# Nanobody substitutions against a Clostridiaceae PBS lyase

The target is a PBS lyase from Clostridiaceae, possibly a single domain of it.

Target sequence: MKKLTWSQIEEMSDTEITYLLYLEGKDIKTICRIRGIDRVDAERHIIEGKIKYRIFEGTKNTEDIVKRLLRCHKDERQNALKIMGTQDIKKLERYALENLYTSTRDECLFYIWLLGEIKSKDAVQAIITFLRCRDGNIKRICCSALGKIGDLRAEDSLILCLDENRTQIKEYAIKALGRIKSKKALERLKKISLDENERDYIKRLQILPLMR

Starting nanobody, numbered sequentially along the chain: QVQLVESGGGLVQTGGSLRLSCAASGRTSGIAAMGWFRQAPGKEREFVSSIDLSDGDTFYANSVKGRFTISRDNAKNTVYLQMNSLKAEDTAVYYCAAANISVVEEDLLAFYPYWGQGTQVTVSS

Folding the sequences together gives this model.
């Protein structure tokens, strides 16, 4: 494991030097002055340093990376995906698909979220199957992921979620149908927008699919 | 790893009753649902009943509603299937299954990664 210390500065990348200044508690303005870089570059270096040294350092396989990502906040996970190479993303995709059905609840939420973020077309059928889960958070993440993937194979299953009594799940299904631009859902979405018993927030969501 | 052991199968006459038991052991802390499936000779494994371990909600295949009751032992990781008014068509190997995620009923064998070895139930006419 490579230590981040000033004694090794000649072997440190620009990103590592900026990150070490951040770890010492210097503010972004001071870092920009010391490094001779603008705020955007300094922030990028700090994010990359956090990802490298909190998530990737010392990992030997995909399982190690998954364990680290499970402990992270969503923002850290998103940043990690942004800097990962294509082959590492494919390894994560394969790992998630292979382990989805034997996962714990928290692992399942993470895998479905991940598959949505990377827009995995291979995951569509599995995520559709998980819409039949009783857990409301899993159903919401399934709807969100299917919307991000944008594959019309999910259309009928998402339309069925419009019958859901739980408002949050219905909301995510509406957003997903809008993101996939489902023409088949338009009549149901119009009926929901005109229903006096629906909450105003839900009615306003219907307009987005029609405008796209 | 989770291990599931069924018991209580046997031979019974039409109209009779049996009670199946399934004891779970090993790393059971993540199990959210347990259930029963059955497989008659030459047929696919089919859903019979399940119970959500978090809220106790129960689910039944239409062919067994009103005749079968699933329950659990609060003190143990054990579920039971009380089978009443048995018919010849109930003859099958009955499997206990467990899942880390609770689902609504049938056709979702994929959600059940843990299975017992099965117990034979034979209903004679």
């Amino acid at each position: 494991m490579k230590k981040l210390t000033w004694s090794q500065i000649e072997e440190m990348s620009d990103t590592e030097i900026t990150y070490l200044l951040y770890l010492e508690g210097k503010d972004i303005k001071t870092i920009c002055r010391i490094r001779g870089i603008d705020r955007v570059d300094a922030e990028r270096h700090i994010i990359e340093g956090k990802i490298k040294y909190r998530i990737f350092e010392g990992t030997k396989n995909t399982e190690d990376i998954v364990k680290r990502l499970l402990r992270c906040h969503k923002d850290e996970r998103q940043n990690a995906l942004k800097i990962m190479g294509t082959q590492d993303i494919k390894k994560l995709e394969r790992y998630a698909l292979e382990n989805l059905y034997t996962s714990t609840r928290d692992e399942c939420l993470f895998y479905i979220w991940l598959l949505g973020e990377i827009k995995s077309k291979d995951a569509v059928q599995a995520i559709i199957t998980f819409l039949r889960c009783r857990d409301g958070n899993i159903k919401r993440i399934c709807c969100s992921a299917l919307g991000k993937i944008g594959d019309l194979r999910a259309e009928d299953s998402l339309i069925l979620c419009l019958d859901e009594n739980r408002t949050q799940i219905k909301e995510y299904a509406i957003k997903a149908l809008g993101r996939i631009k489902s023409k088949k859902a338009l009549e149901r979405l119009k009926k929901i927008s005109l229903d006096e018993n629906e909450r105003d927030y839900i009615k306003r969501l219907q307009i987005l699919p029609l405008m796209r | 790893q989770v291990q599931l052991v069924e018991s209580g199968g046997g031979l019974v006459q039409t109209g009779g009753s049996l009670r199946l038991s399934c004891a779970a052991s090993g790393r059971t802390s993540g199990i959210a649902a347990m259930g029963w499936f059955r497989q008659a000779p030459g047929k696919e494994r089919e859903f019979v009943s399940s119970i959500d371990l978090s809220d106790g909600d129960t689910f039944y295949a239409n062919s067994v509603k009103g005749r079968f009751t699933i329950s659990r032992d609060n003190a143990k990781n054990t579920v039971y299937l009380q089978m009443n008014s048995l018919k010849a068509e109930d003859t099958a190997v009955y499997y206990c299954a467990a899942a880390n995620i609770s689902v609504v009923e049938e056709d979702l064998l994929a959600f059940y990664p843990y299975w017992g070895q099965g117990t034979q139930v034979t209903v004679s006419s």

All structures and outcomes here are computer predictions, and none has been confirmed by experiment.

## CDR3 and CDR2 along the target's loops

The first variant is N100I, in the binder's CDR3. N100 hydrogen bonds to the backbone of the target's T102 and S103 and rests against S103. The substitution is predicted to destabilize the complex, and the starting design remains the running best. The variant has no reliable placement on the target, so its contacts are unknown. An isoleucine side chain cannot donate hydrogen bonds, which probably leaves the target's backbone without a partner here.

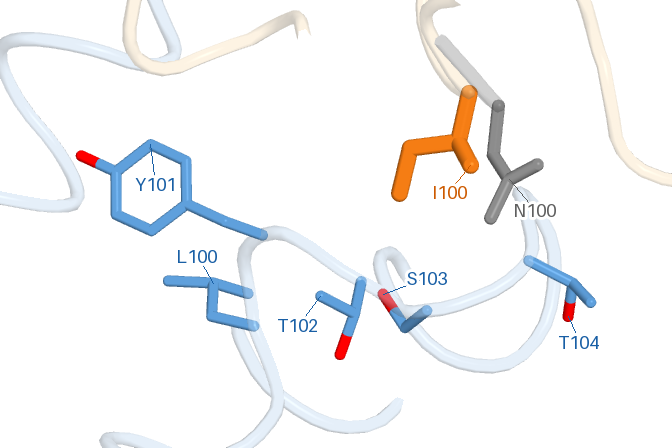
N100I beside target residues L100 to T104, with the old side chain in gray, the new one in orange and the target in blue. Dashes in these pictures mark polar contacts in a single prediction; the text counts only contacts that most of the models share.

D52N alters a CDR2 aspartate that forms a salt bridge with the target's R134. This variant is a poorer predicted binder and is set aside. Its binding mode is uncertain, but the chemistry is suggestive. Asparagine has nearly the size and shape of aspartate and can still hydrogen bond, so the missing negative charge is the likely cause.

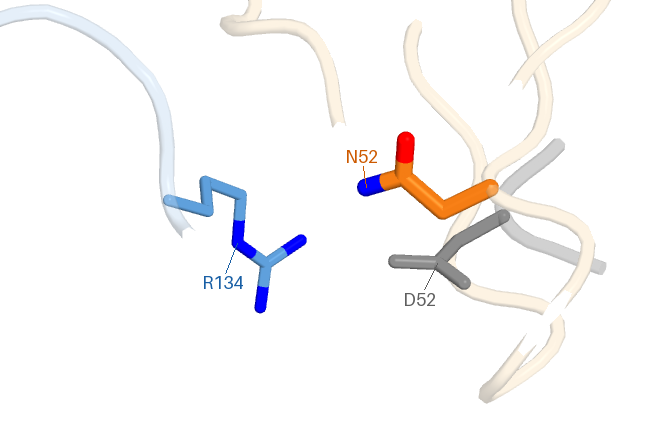
D52N beside the target's R134.

Back in CDR3, L108F replaces a leucine that lies against the target's R132. It is expected to reduce affinity, so L108 stays. No dependable complex emerges. The long stem of an arginine offers a narrow nonpolar surface, and a branched leucine may fit against it more easily than a broad, rigid ring does.

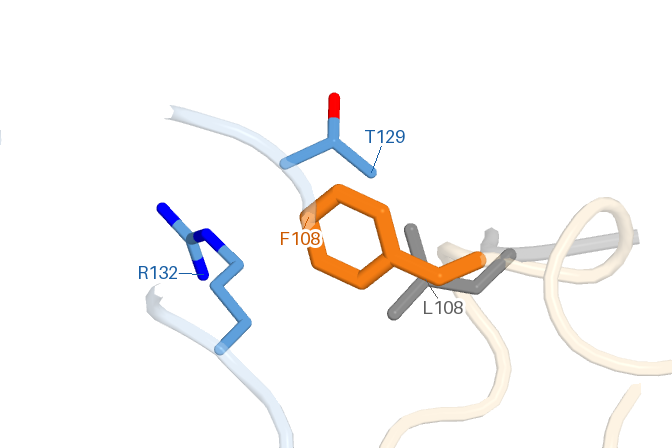
L108F with target residues T129 and R132.

V104A shortens a CDR3 side chain that sits against the target's R134. The change is predicted to be advantageous, and the variant becomes the running best. A104 only grazes R132 and R134, while the binder's I101 loses its contact with the target's C133. These contacts do not account for the gain. One possibility is that a smaller side chain lets CDR3 settle more comfortably along this target loop.

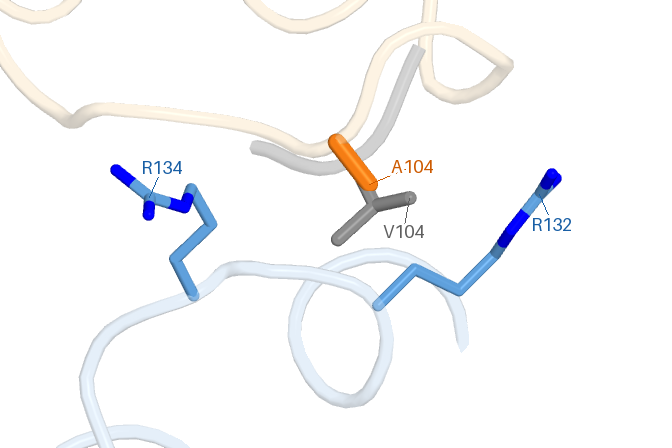
V104A with target residues R132 and R134.

## Around the target's R134 and T102

Built on the V104A design, D52L+N100F changes the CDR2 aspartate paired with the target's R134 and the CDR3 asparagine bonded to the backbone of the target's T102 and S103. The pair is predicted to be severely damaging and is discarded. The variant cannot be placed with confidence. Both new side chains are nonpolar, so neither can supply the interaction it replaces. That agrees with the single substitutions at these positions, although the blame cannot be divided between the two.

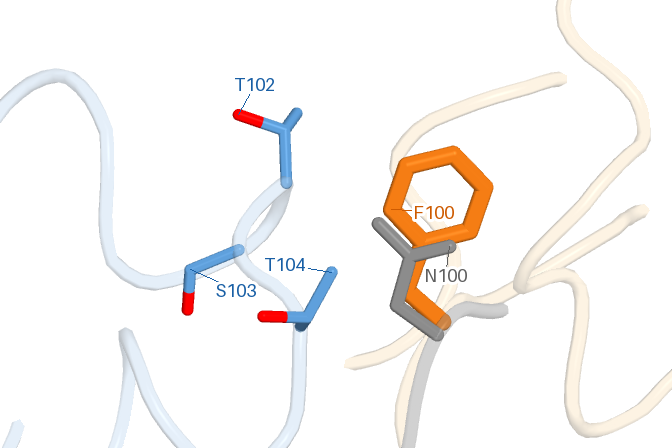
The N100F substitution with target residues T102, S103 and T104.

In D52I+S102N, both original residues engage the target's R134: D52 through its salt bridge, and S102 of CDR3 through a hydrogen bond between the two backbones. This combination is expected to reduce affinity sharply, and the running best is unchanged. Again the position of the nanobody is unresolved. Isoleucine removes the charge at 52, as the other replacements there do. Asparagine at 102 could in principle keep a backbone hydrogen bond, and its own effect is unknown because it is never tried alone.

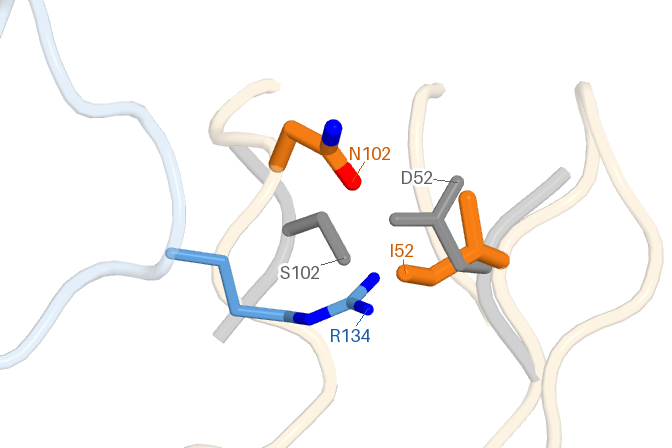
D52I+S102N laid onto the earlier design's pose, with the target's R134.

Y114K swaps a tyrosine at the end of CDR3 that just brushes the target's T102. It is predicted to be tolerated, with no real change, and is not carried forward. K114 has no lasting contact with the target, and a backbone hydrogen bond between the binder's E106 and the target's R132 disappears. Since an aromatic ring can give way to a flexible, charged side chain at so little cost, position 114 appears to be peripheral.

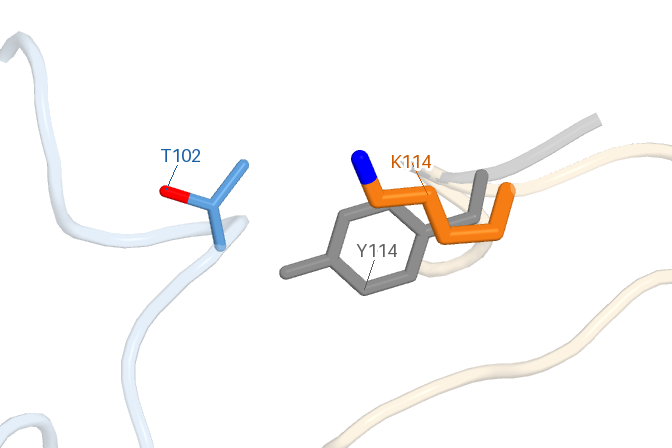
Y114K beside the target's T102.

D55G+Y114H combines a different substitution of that tyrosine near the target's T102 with one at D55, another CDR2 aspartate salt-bridged to the target's R134. The result is a much poorer predicted binder, and neither substitution is kept. There is no trustworthy structure to inspect. D55G is the stronger suspect, because glycine removes the carboxylate and makes the loop more flexible, whereas position 114 accepts lysine. Histidine is not tested there on its own, however, so it may contribute.

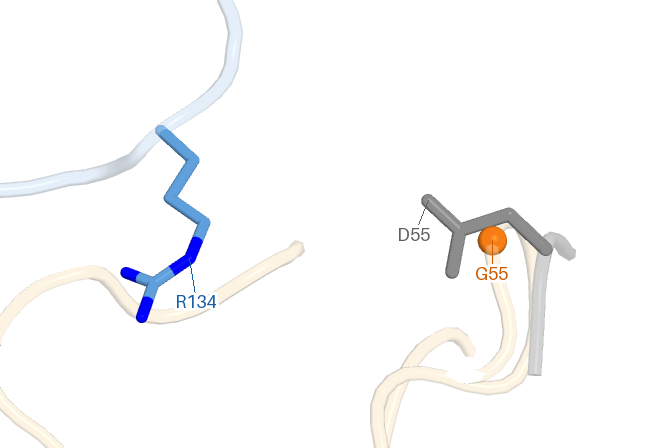
The D55G substitution beside the target's R134.

## The end of CDR3 and the target's helices

F111Y adds a hydroxyl to a CDR3 ring that nestles against the target's Y101, T129 and F130. This is predicted to destabilize the complex, so the V104A design remains the running best. The variant finds no convincing binding mode. The ring sits among helical residues, two of them aromatic, and a hydroxyl may either crowd them or become buried without a hydrogen-bonding partner.

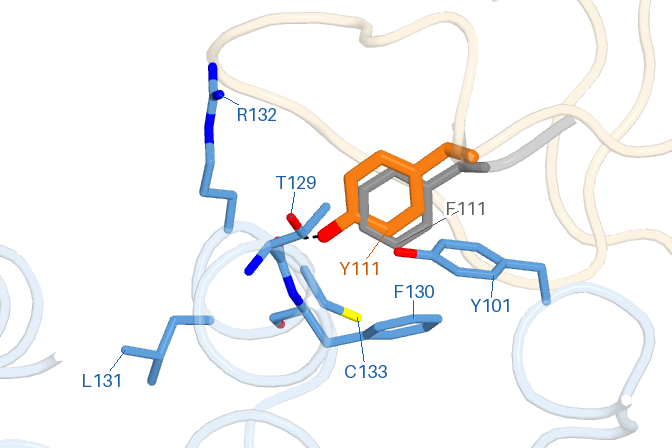
F111Y with target residues Y101 and T129 to C133.

Next door, A110V enlarges an alanine that touches the target's Y101. It is expected to enhance affinity and joins V104A in the running best. V110 still lies against Y101. Elsewhere, the binder's S102 gains contact with the target's R134, and F111 with C133, while I101 loses contact with C108 and E106 loses its backbone hydrogen bond to R132. Valine probably covers more of the tyrosine ring than alanine does, although the wider rearrangement of CDR3 could also matter.

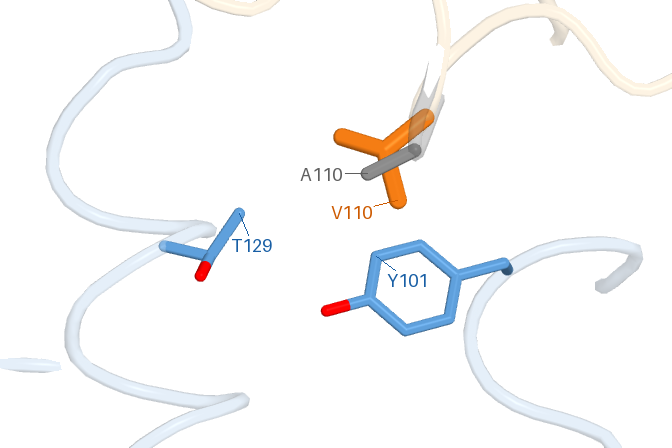
A110V with target residues Y101 and T129.

P113M replaces the CDR3 proline that rests on the target's T102. The substitution is predicted to be damaging, and proline is retained. M113 also reaches T102, but the binder's F111 no longer meets the target's C133. Keeping the local contact is evidently not enough. Proline restricts the backbone and may help hold the preceding stretch of CDR3 in place, which a flexible methionine would do less well.

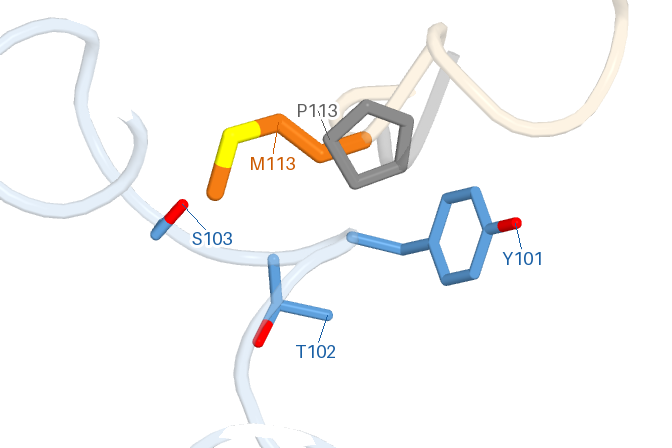
P113M with target residues Y101, T102 and S103.

## The three CDRs near the target's T104 and R134

G30S+D57K changes a CDR1 glycine with no consistent target contact and a CDR2 aspartate that both lies against the target's R134 and forms a salt bridge with it. Together they are predicted to stabilize the complex, and both enter the running best. S30 now touches the target's T104. K57 stays against R134 without the salt bridge, D52 adds close packing to its own salt bridge with R134, and F111 loses contact with the target's C133.

A lysine beside an arginine looks unfavorable, but the nonpolar parts of the two side chains can pack while their charges point apart. With D52 and D55 still present, the charge on D57 may be dispensable. The gain could come from the new CDR1 contact, the adjustment around R134 or both, and neither substitution is isolated.

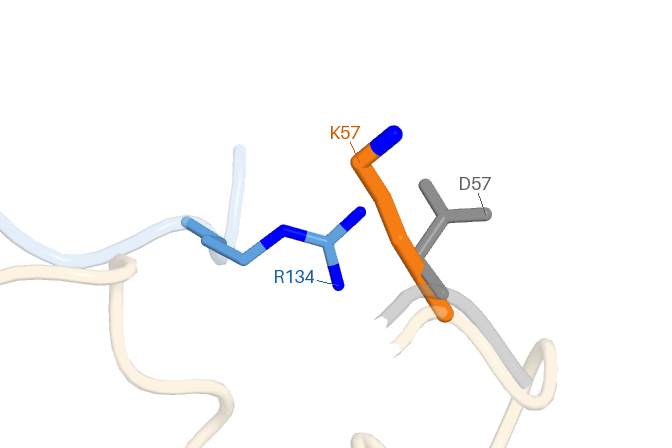
The D57K substitution beside the target's R134.

N100E returns to the CDR3 asparagine, which in the running best hydrogen bonds to the backbone of the target's S103 and touches S103 and T104. A large drop in affinity is predicted, and N100 stays. The modelled placement is too uncertain to give new contacts. Glutamate is polar, but it is longer than asparagine and normally only accepts hydrogen bonds. Like isoleucine and phenylalanine, it lacks a side-chain donor, which suggests that this site needs a compact amide able to bond to the target's backbone.

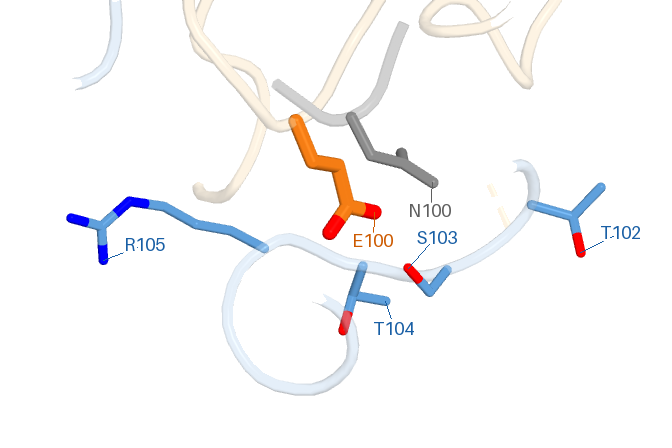
N100E with target residues T102 to R105.

V103P alters a CDR3 valine that makes only glancing contact with the target's R134. This variant is a better predicted binder and takes over as the running best. P103 itself only skims R132, C133 and R134. The larger change is at the binder's I101, which gains contacts with the target's R105, C108 and C133. Meanwhile, N100 loses contact with the target's T104, and F111 with Y101. The benefit is probably indirect, with proline favoring a loop shape that seats I101 more fully.

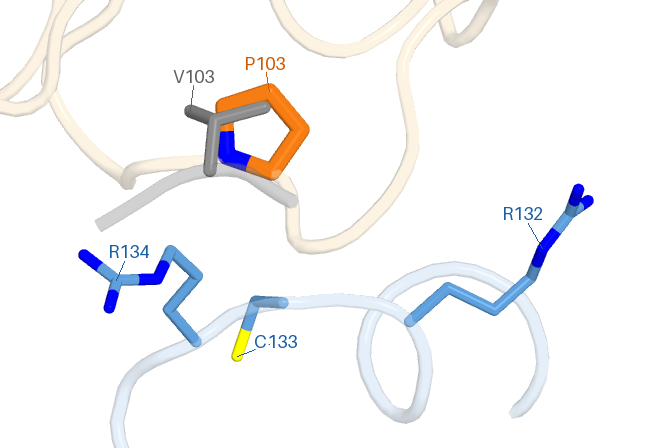
V103P with target residues R132, C133 and R134.

## CDR3 around the target's F130 and C133

I101L replaces the CDR3 isoleucine now surrounded by the target's R105, C108, F130, C133 and I138. It is expected to reduce affinity and is not adopted. L101 keeps the other neighbors but no longer reaches C133. Leucine has the same atoms as isoleucine but branches farther from the backbone, so this largely nonpolar pocket seems to be sensitive to shape.

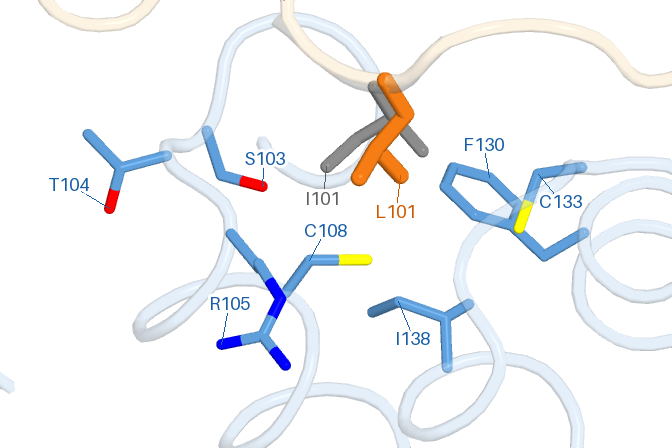
I101L with target residues including R105, C108, F130, C133 and I138.

D107G removes a CDR3 side chain that forms a salt bridge with the target's R132 in the starting design but has no persistent target contact in the running best. Predicted binding is essentially unchanged, and the running best keeps D107. G107 also stays clear of the target, so there is probably little to lose here. A contact seen in an early design need not survive as the loop changes.

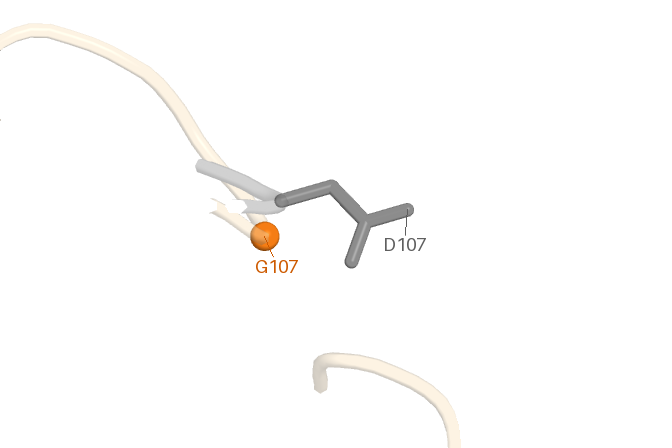
D107G, with no target residue close enough to be drawn.

I101L+F111I changes the isoleucine amid the target's R105, C108, F130, C133 and I138, along with the phenylalanine that now contacts T129, F130 and C133. The pair is predicted to destabilize the complex, and the running best stands. This time L101 misses C108, I111 misses T129, and the binder's A104 loses contact with C133. The smaller side chain at 111 plausibly covers less of the patch. However, I101L is already unfavorable alone, so the result does not establish a separate cost for F111I.

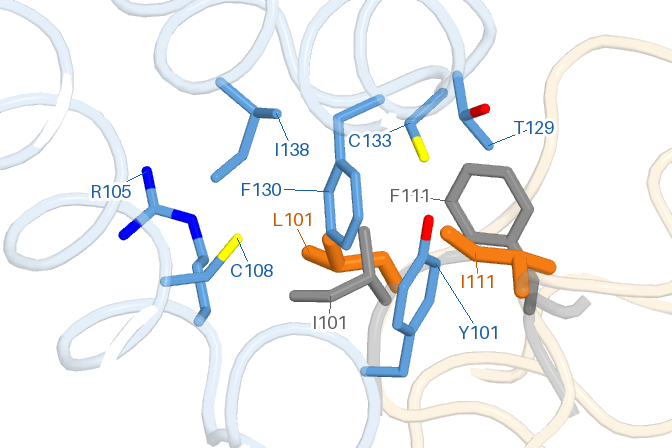
I101L+F111I with target residues Y101, R105, C108, T129, F130, C133 and I138.

## The resulting interface

The overall best design carries G30S+D57K+V103P+V104A+A110V. It is a far better predicted binder than the starting nanobody, and its interface is modelled with confidence.

Final sequence: QVQLVESGGGLVQTGGSLRLSCAASGRTSSIAAMGWFRQAPGKEREFVSSIDLSDGKTFYANSVKGRFTISRDNAKNTVYLQMNSLKAEDTAVYYCAAANISPAEEDLLVFYPYWGQGTQVTVSS

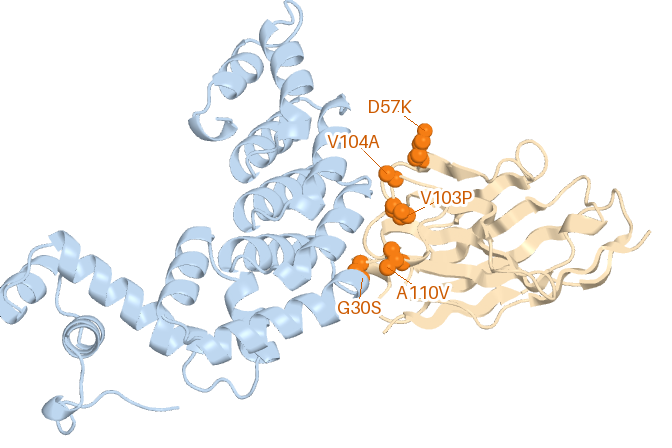
The whole final complex, with the target in pale blue, the binder in pale orange and the side chains that differ from the start as orange spheres.

The predictions favor a binder that surrounds the target's R134. The binder's D52 and D55 supply salt bridges, K57 and F59 lie against the arginine, and S102 hydrogen bonds to its backbone. Keep a negative charge at 52 and probably at 55, where the evidence comes from a double substitution. Position 57 can do without one, at least alongside S30, which touches the target's T104.

In CDR3, the predictions favor asparagine at 100 for bonding to the backbone of the target's T102 and S103, and isoleucine at 101 for the pocket around C108, F130, C133 and I138. Phenylalanine suits 111 beside the target's T129 and F130, and valine suits 110 against Y101. Prolines at 103 and 113 and a small alanine at 104 appear to help shape the loop. At the target's R132, the final model has a backbone hydrogen bond from A104, a salt bridge from E105 and packing from L108. Positions 107 and 114 look more forgiving.

The changes to avoid, according to these predictions, are neutralizing D52, making position 100 nonpolar or acidic, exchanging I101 for leucine, putting phenylalanine at 108, adding a hydroxyl to F111 and trading P113 for a flexible methionine.